Shaping a minibinder against a Bradyrhizobium DUF1311 protein

The binder covered a helical surface of the target, a DUF1311 domain-containing protein from Bradyrhizobium, where exposed leucines lay among charged and polar side chains. Every structure and outcome described here was computed rather than measured, so all statements about binding are predictions.

Target sequence: MLVLGTSAVRAQQSAEFDACMAKAEGVSTKMLDCGKAEIGKWDTRLNTAYQAVLASSKGEAHAQLLGEQRAWLKHHLSETHRLAADPNNGSVAFLDSQAFELKDIADRTLVLEKRAQGSR

Starting binder, 93 residues: SSEAAKKALEEVEERSGVKLTPEEEKKLEEILSRYIEKLREAEELDEDTKLRIALEVIDIMFEEPFFVYMLNPKSLKLIRMIIEVVHDIVENE

In silico complex, binder last:
């Protein structure tokens, strides 16, 4: 139980991200830079995983993957926008949006990586 | 316009490094032209409106079998870049 909970949290955040956040000392712009770097690493993994699943998918499975990715992307962009535009949160809105962005891209990446392993 | 769509296509190709066939370029240019037109027709181009129009264009992109094939190697990064390039072009007119 504790190990599984700890593993889930660490799957989304690297040691580099944790060190960066510690050095930021609560300064919002520095924290956003940390998140941007971590999101960039997940973006690379996401695209690699997506391409692997896409390359091995055919027929109905191919169409389903495209529909899933389309829906995911639309929700990803909508939710990051909604959170960043929250008038009640000021600069915290950007941090909330980025936290969602990081979690959402990492979660999608892990799903796709698992599918790619099963398709090999 | 056609001029802005062609500029957008060139910028996307340059930044992405994606090499397109003439048929692929023509189809992407058509989508970019529709995207630019939607942005220009908007009464106000605030962030909510830009998002709504980007979402409409994503639907168009995913319904084109050819466009889906073209996006294969770097599809999500390419889609984000297309959005950025088009918004820059229209906003700097």
């Amino acid at each position: 139980m504790l190990v599984l909970g700890t593993s889930a949290v660490r799957a989304q955040q690297s040691a580099e991200f944790d060190a960066c956040m510690a050095k930021a000392e609560g300064v919002s712009t520095k924290m956003l830079d940390c998140g941007k770097a971590e999101i960039g690493k997940w973006d690379t993994r996401l695209n690699t995983a997506y391409q692997a699943v896409l390359a091995s998918s055919k027929g109905e499975a191919h169409a389903q993957l495209l529909g899933e990715q389309r829906a995911w992307l639309k929700h990803h962009l909508s939710e990051t926008h909604r959170l960043a535009a929250d008038p009640n949160n000021g600069s915290v809105a950007f941090l909330d949006s980025q936290a969602f962005e990081l979690k959402d891209i990492a979660d999608r990446t892990l799903v796709l990586e698992k599918r790619a392993q099963g398709s090999r | 316009s056609s001029e802005a769509a062609k500029k957008a296509l060139e910028e996307v190709e340059e930044r992405s490094g994606v090499k397109l066939t003439p048929e692929e370029e023509k189809k992407l240019e058509e989508i970019l032209s529709r995207y630019i037109e939607k942005l220009r027709e908007a009464e106000e181009l605030d962030e909510d409106t830009k998002l709504r129009i980007a979402l409409e264009v994503i639907d168009i992109m995913f319904e084109e079998p050819f466009f889906v094939y073209m996006l294969n190697p770097k599809s999500l990064k390419l889609i984000r870049m297309i959005i950025e390039v088009v918004h820059d072009i229209v906003e700097n007119e």

Helix 3 of the binder lay along the target from R70 to H81, while the following loop and helix 4 reached target L66, L46 and L73. Each round tested substitutions in the reference, meaning the best design up to that point.

Round 1 introduced L55I/E63K, which underperformed the starting design in silico by a wide margin. Binder L55 had rested against target K74 and L77, and binder E63 had formed a salt bridge with target R70. The variant had no reliable pose. Lysine facing arginine probably turned attraction into repulsion, although the branched isoleucine may also have fitted poorly.

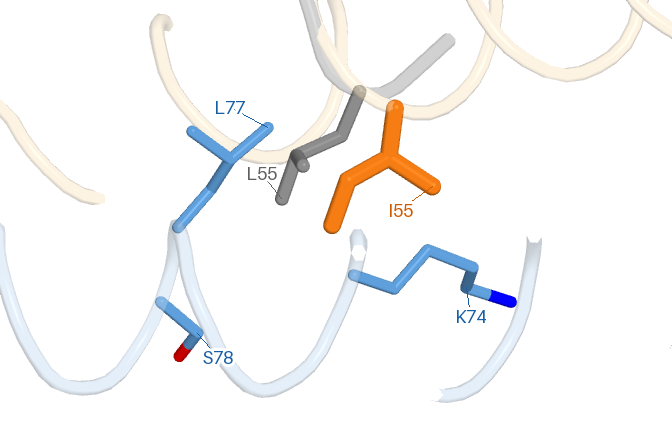
L55I near target K74, L77 and S78, with the old side chain gray, the new one orange and target residues blue. The close-ups each come from a single predicted structure, whose polar contacts are dashed; a bond that most other predictions lack is treated as absent in the text.

In round 2, L51V/F62E was predicted to bind far worse. Binder L51 had covered target L77, S78 and H81, and binder F62 had lain against target R70 and L73. No dependable placement emerged. A shorter valine and a charge in place of an aromatic ring both removed nonpolar surface, a plausible cause.

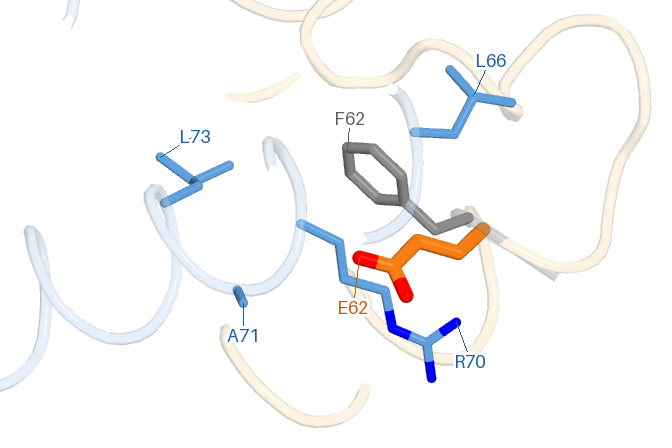
F62E, laid onto the earlier pose, near target L66, R70 and L73.

Round 3 brought M70S/S75P, which outperformed the reference in silico. Binder position 70 made no consistent target contact with either side chain. Position 75 had been similarly idle, but the proline settled against target Y50 and Q51. Proline restricts a loop's motion and pairs well with aromatic rings, which may explain the gain, though it was not tested alone. Both substitutions were carried forward.

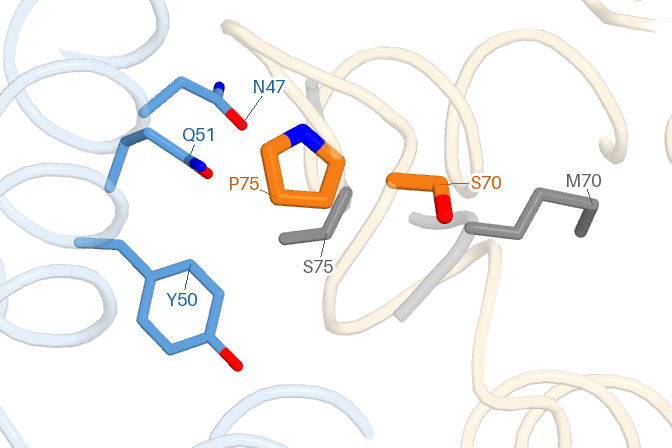
S75P and M70S, with target N47, Y50 and Q51.

D48H/K74H, in round 4, was predicted to bind much worse. Binder D48 had hydrogen-bonded to target H81, which the histidine only grazed. At binder position 74, histidine leaned on target N47 just as lysine had. The lost hydrogen bond was the visible difference, but it need not account for so large a drop.

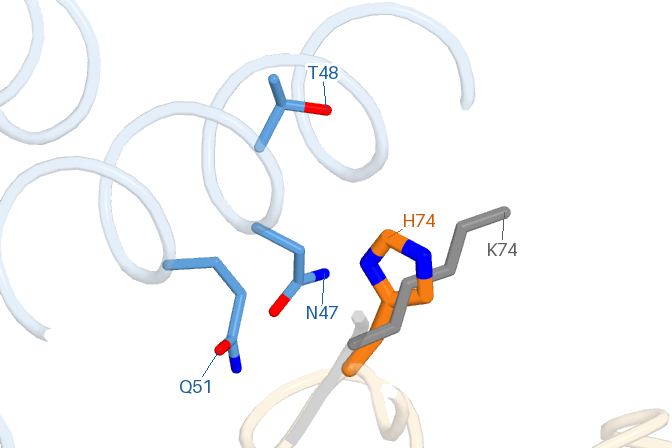
K74H beside target N47, T48 and Q51.

The pair in round 5, E47H/I58D, underperformed heavily in silico. Binder E47 had only brushed target H81, whereas binder I58 had sat against target L73. The variant could not be placed with confidence. Aspartate was the likelier culprit, since burying a charge against leucine strips away its water and offers no partner in return.

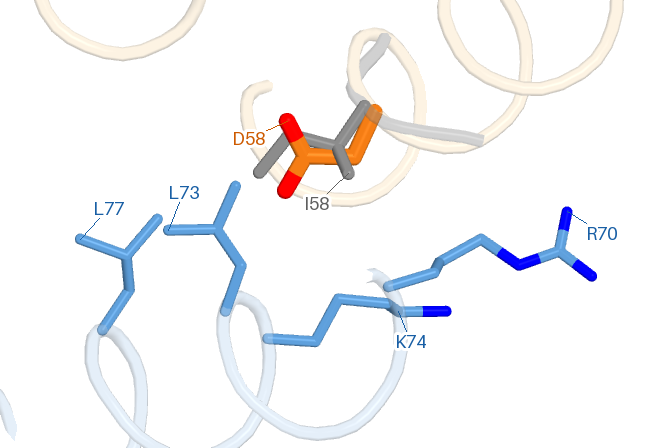
I58D, laid onto the earlier pose, near target R70, L73, K74 and L77.

Round 6 tested D48Q/L71Y, and predicted binding was far worse. Glutamine did not keep the hydrogen bond from binder position 48 to target H81. Binder L71 had just reached target Q51, and the larger tyrosine found no lasting contact. Neither new side chain engaged the target, so their separate costs remained unclear.

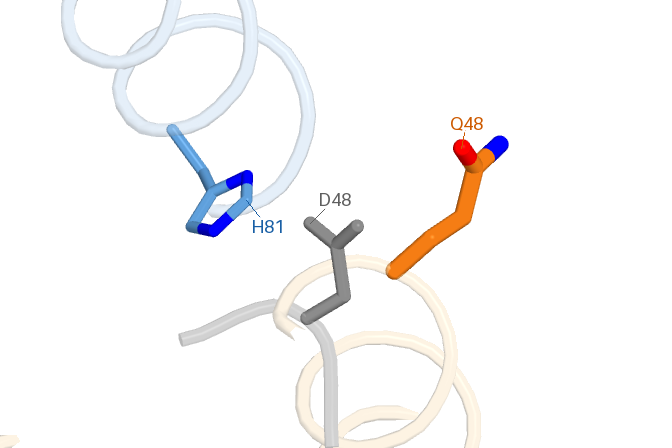
D48Q near target H81.

With D48N/R80L in round 7, the binder was predicted to bind worse. Asparagine also let go of target H81, although binder E47 took up a hydrogen bond to it as the pose shifted. Binder R80 had formed salt bridges with target D43 and E101, while leucine merely skimmed target L77. This acidic patch appeared to suit a long, positive side chain.

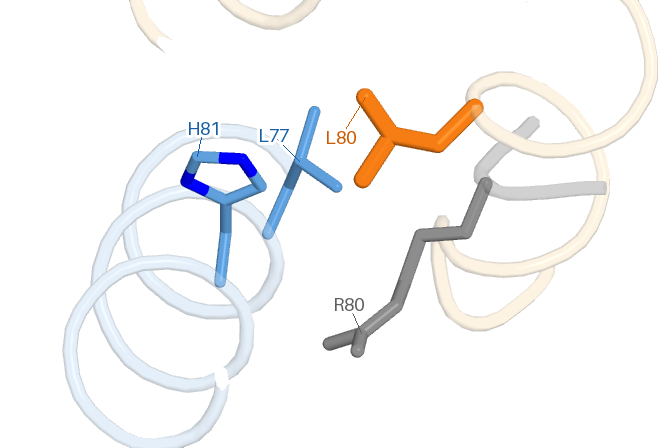
R80L near target L77 and H81, with the old binder laid onto the new pose.

Round 8 paired D59E/K77M, which fell far short of the reference in silico. Binder D59 had formed salt bridges with target R70 and K74, and binder K77 had lightly touched target D43 and N47. No credible pose remained. Glutamate kept the charge but added a carbon, perhaps overshooting both partners, while methionine removed a positive charge near an acidic residue.

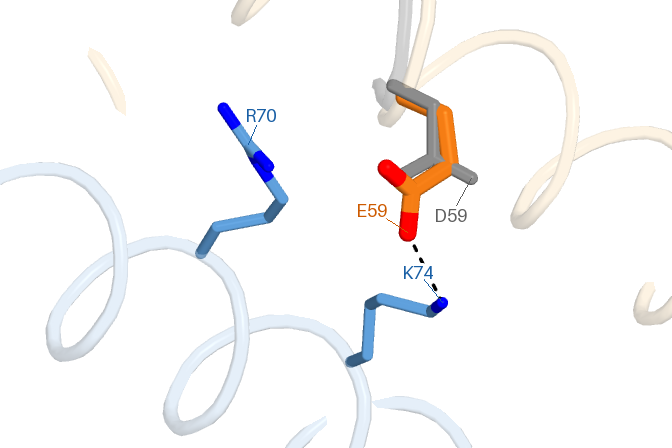
D59E facing target R70 and K74.

In round 9, F67H/L76I was predicted to bind better. Binder F67 had lacked a stable contact, whereas histidine rested on target L66. Binder L76 had touched target L46 and made a backbone hydrogen bond to target N47. Isoleucine kept L46, added packing against target D43 and W72, and directed its backbone bond to D43.

Neighbouring contacts grew too: binder D59 packed against target R70, binder Y69 met target Q69, and the backbone of binder N72 bonded to target N47. A change of hydrophobic shape may have seated the loop more snugly, but the credit could not be divided. Both substitutions entered the reference.

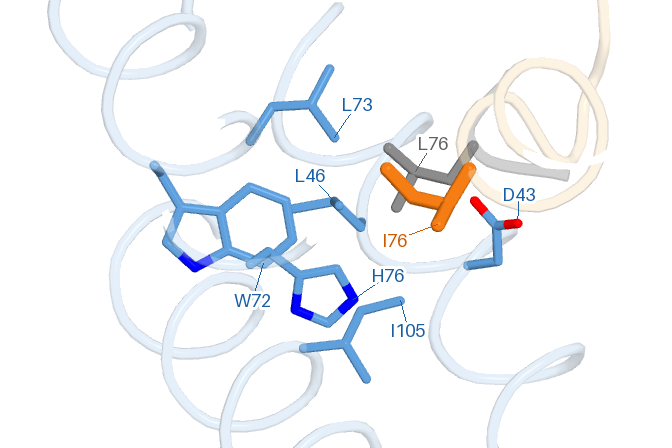
L76I among target D43, L46, W72 and L73, with the old binder laid onto the new pose.

K74M/I83L followed in round 10 and underperformed markedly in silico. Binder K74 had lain against target G40 and D43, but methionine only grazed target N47. Leucine gave up the faint contact of binder I83 with target L77. Binder Y69 and N72 lost their new interactions, and gains elsewhere, including a restored bond from binder D48 to target H81, evidently did not compensate.

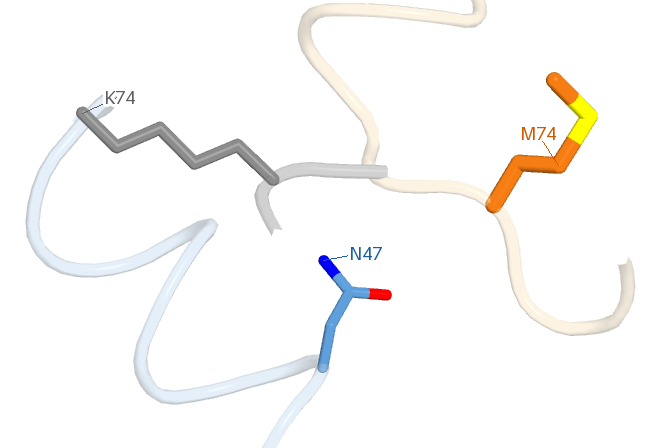
K74M near target N47, with the old binder laid onto the new pose.

Round 11 combined K27L/L71Q/K74M and outperformed the reference in silico. Binder position 27, in helix 2, stayed clear of the target, Q71 came just within reach of target L54, and M74 again traded target G40 and D43 for a light touch on N47. Elsewhere, binder E63 packed against target R70 and formed a salt bridge with it, binder F62 moved from target L73 to L66, and binder Y69 lost hydrogen bonds to target Q51 and Q69.

The substituted residues' own contacts did not explain the gain. Because K74M appeared in both this round and the previous one, its companions evidently mattered, casting suspicion on I83L. All three substitutions were kept.

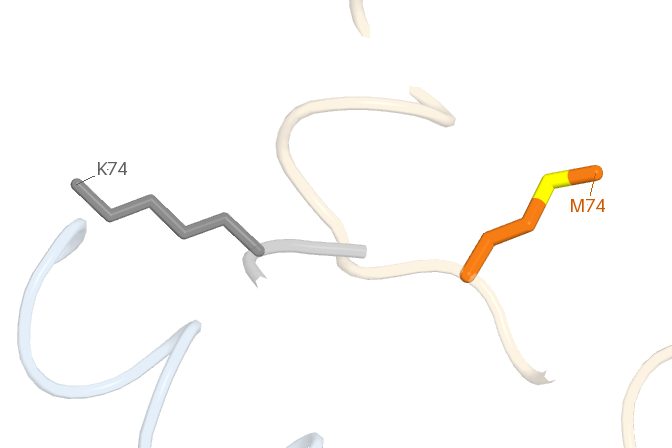
K74M with the old binder laid onto the new pose and no target residue close enough to draw.

For E47N/L51N/F62E in round 12, the prediction was much worse binding. Binder E47 had been marginal at target H81, but L51 had covered target S78 and H81, and F62 had spanned target L66, Q69 and R70. The variant found no trustworthy pose. As in round 2, stripping nonpolar surface from both ends of the helical contact probably cost too much.

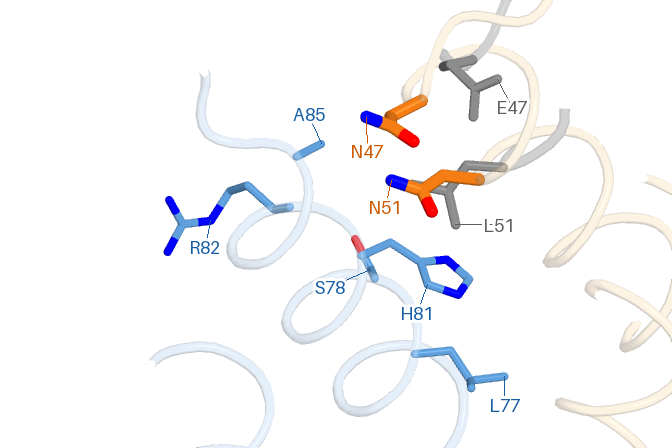
L51N and E47N near target L77, S78 and H81.

Round 13 made D59Q/R80N, which underperformed severely in silico. Binder D59 had paired with target R70 and K74, while binder R80 had a hydrogen bond to target T80 and a salt bridge with target E101. No reliable complex was obtained. Neutral amides can hydrogen-bond but cannot form salt bridges, so two charged anchors were presumably lost together.

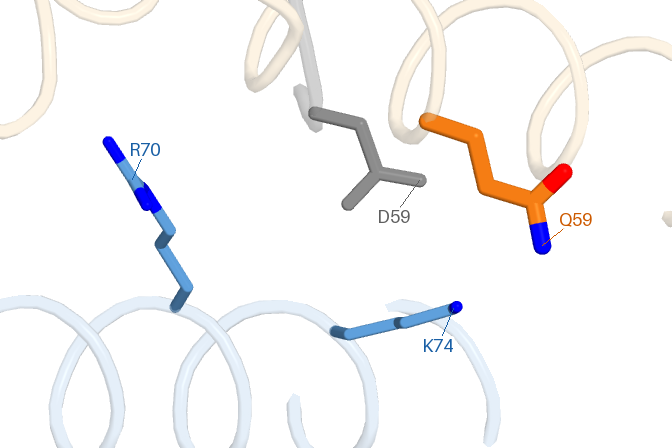
D59Q facing target R70 and K74.

E63Q/Q71N/P73E, tried in round 14, was predicted to bind far worse. Glutamine at binder position 63 no longer held target R70, and N71 lost the slight contact with target L54. Binder P73 had nestled against target Y50 and Q51, whereas glutamate only brushed target N47 and Q51. Binder Y69 also left target Y50, and D59 stopped packing on target R70, suggesting that the loop and its surroundings had loosened.

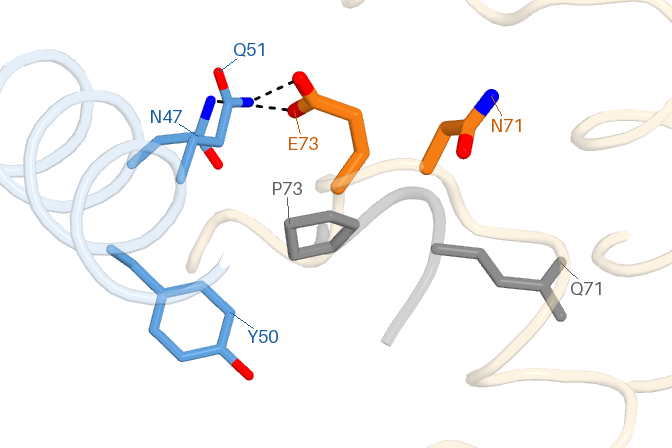
P73E and Q71N, with target N47, Y50 and Q51.

In round 15, L55I/P73A/K77Y underperformed by a large margin in silico. Isoleucine at binder position 55 kept target K74 but lost L77. Binder A73 still touched target Y50 and Q51 and added N47, while Y77 lacked the backbone hydrogen bond that binder K77 had made to target D43. Binder E63 lost its packing on target R70, and Y69 again left target Y50. Both replacements of P73 coincided with that departure, hinting that proline held the loop in shape.

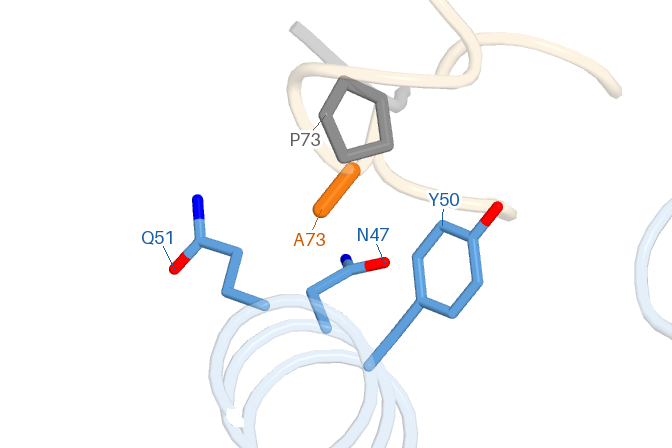
P73A beside target N47, Y50 and Q51.

Round 16 introduced F62E/Y69L, and the binder was predicted to bind much worse. Binder E62 gained a salt bridge with target R70 but gave up the phenylalanine's contacts with target L66 and Q69. Binder Y69 had packed against target Y50 and L73, with a backbone hydrogen bond to Y50, and leucine kept none of this. The pose shifted, binder D48 regained target H81, and binder D59 lost target R70. The new ion pair thus seemed to displace an existing one while aromatic packing disappeared.

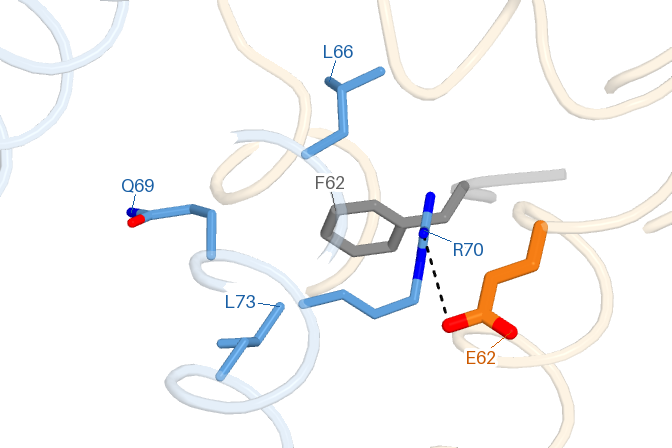
F62E among target L66, Q69, R70 and L73.

L55A/E63D, in round 17, underperformed greatly in silico. Alanine at binder position 55 lost target L77 and scarcely reached target K74. Binder D63 kept the salt bridge with target R70 but not the packing. Binder D59 also stopped packing on target R70 and K74, and binder I76 lost its backbone bond to target D43. Charge alone apparently could not hold the fit once these side chains were shortened.

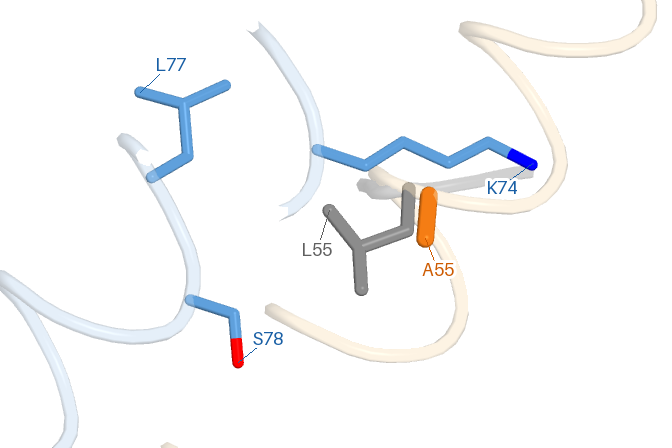
L55A near target K74, L77 and S78.

The best design was therefore the one from round 11, carrying K27L/F67H/M70S/L71Q/K74M/S75P/L76I. It had a confidently modelled interface and was predicted to bind far better than the start.

Final sequence: SSEAAKKALEEVEERSGVKLTPEEEKLLEEILSRYIEKLREAEELDEDTKLRIALEVIDIMFEEPFHVYSQNPMPIKLIRMIIEVVHDIVENE

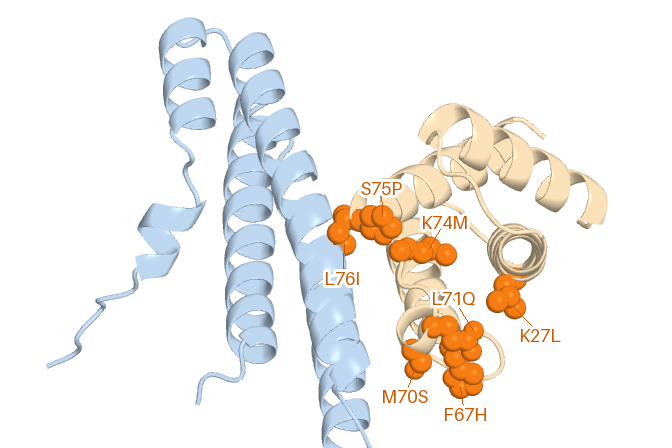
The whole final complex, with the target pale blue, the binder pale orange and side chains that differ from the start as orange spheres.

Although substitutions were never tested singly, the predictions favored a hydrophobic strip on the binder: L51 against target S78 and H81, L55 and I58 against target K74 and L77, I58 and I79 against target L73, and an aromatic F62 over target L66, Q69 and R70. They also favored complementary charges of the right length, with binder D59 between target R70 and K74, binder E63 on target R70, and binder R80 reaching target E101.

Around target Y50, the preferred binder had aromatic Y69 and rigid P73, followed by I76 against target D43 and W72. All the predicted gains involved this loop or the start of helix 4, including P75, whose role may have been to shape it. Binder D48 was best left alone, although its bond to target H81 was absent from the final interface.

The predictions argued against shrinking the hydrophobic strip or making it polar, neutralizing or reversing the paired charges, and replacing the loop's Y69 or P73. Even conservative exchanges, such as glutamate for aspartate, called for caution where a side chain already fitted its partners.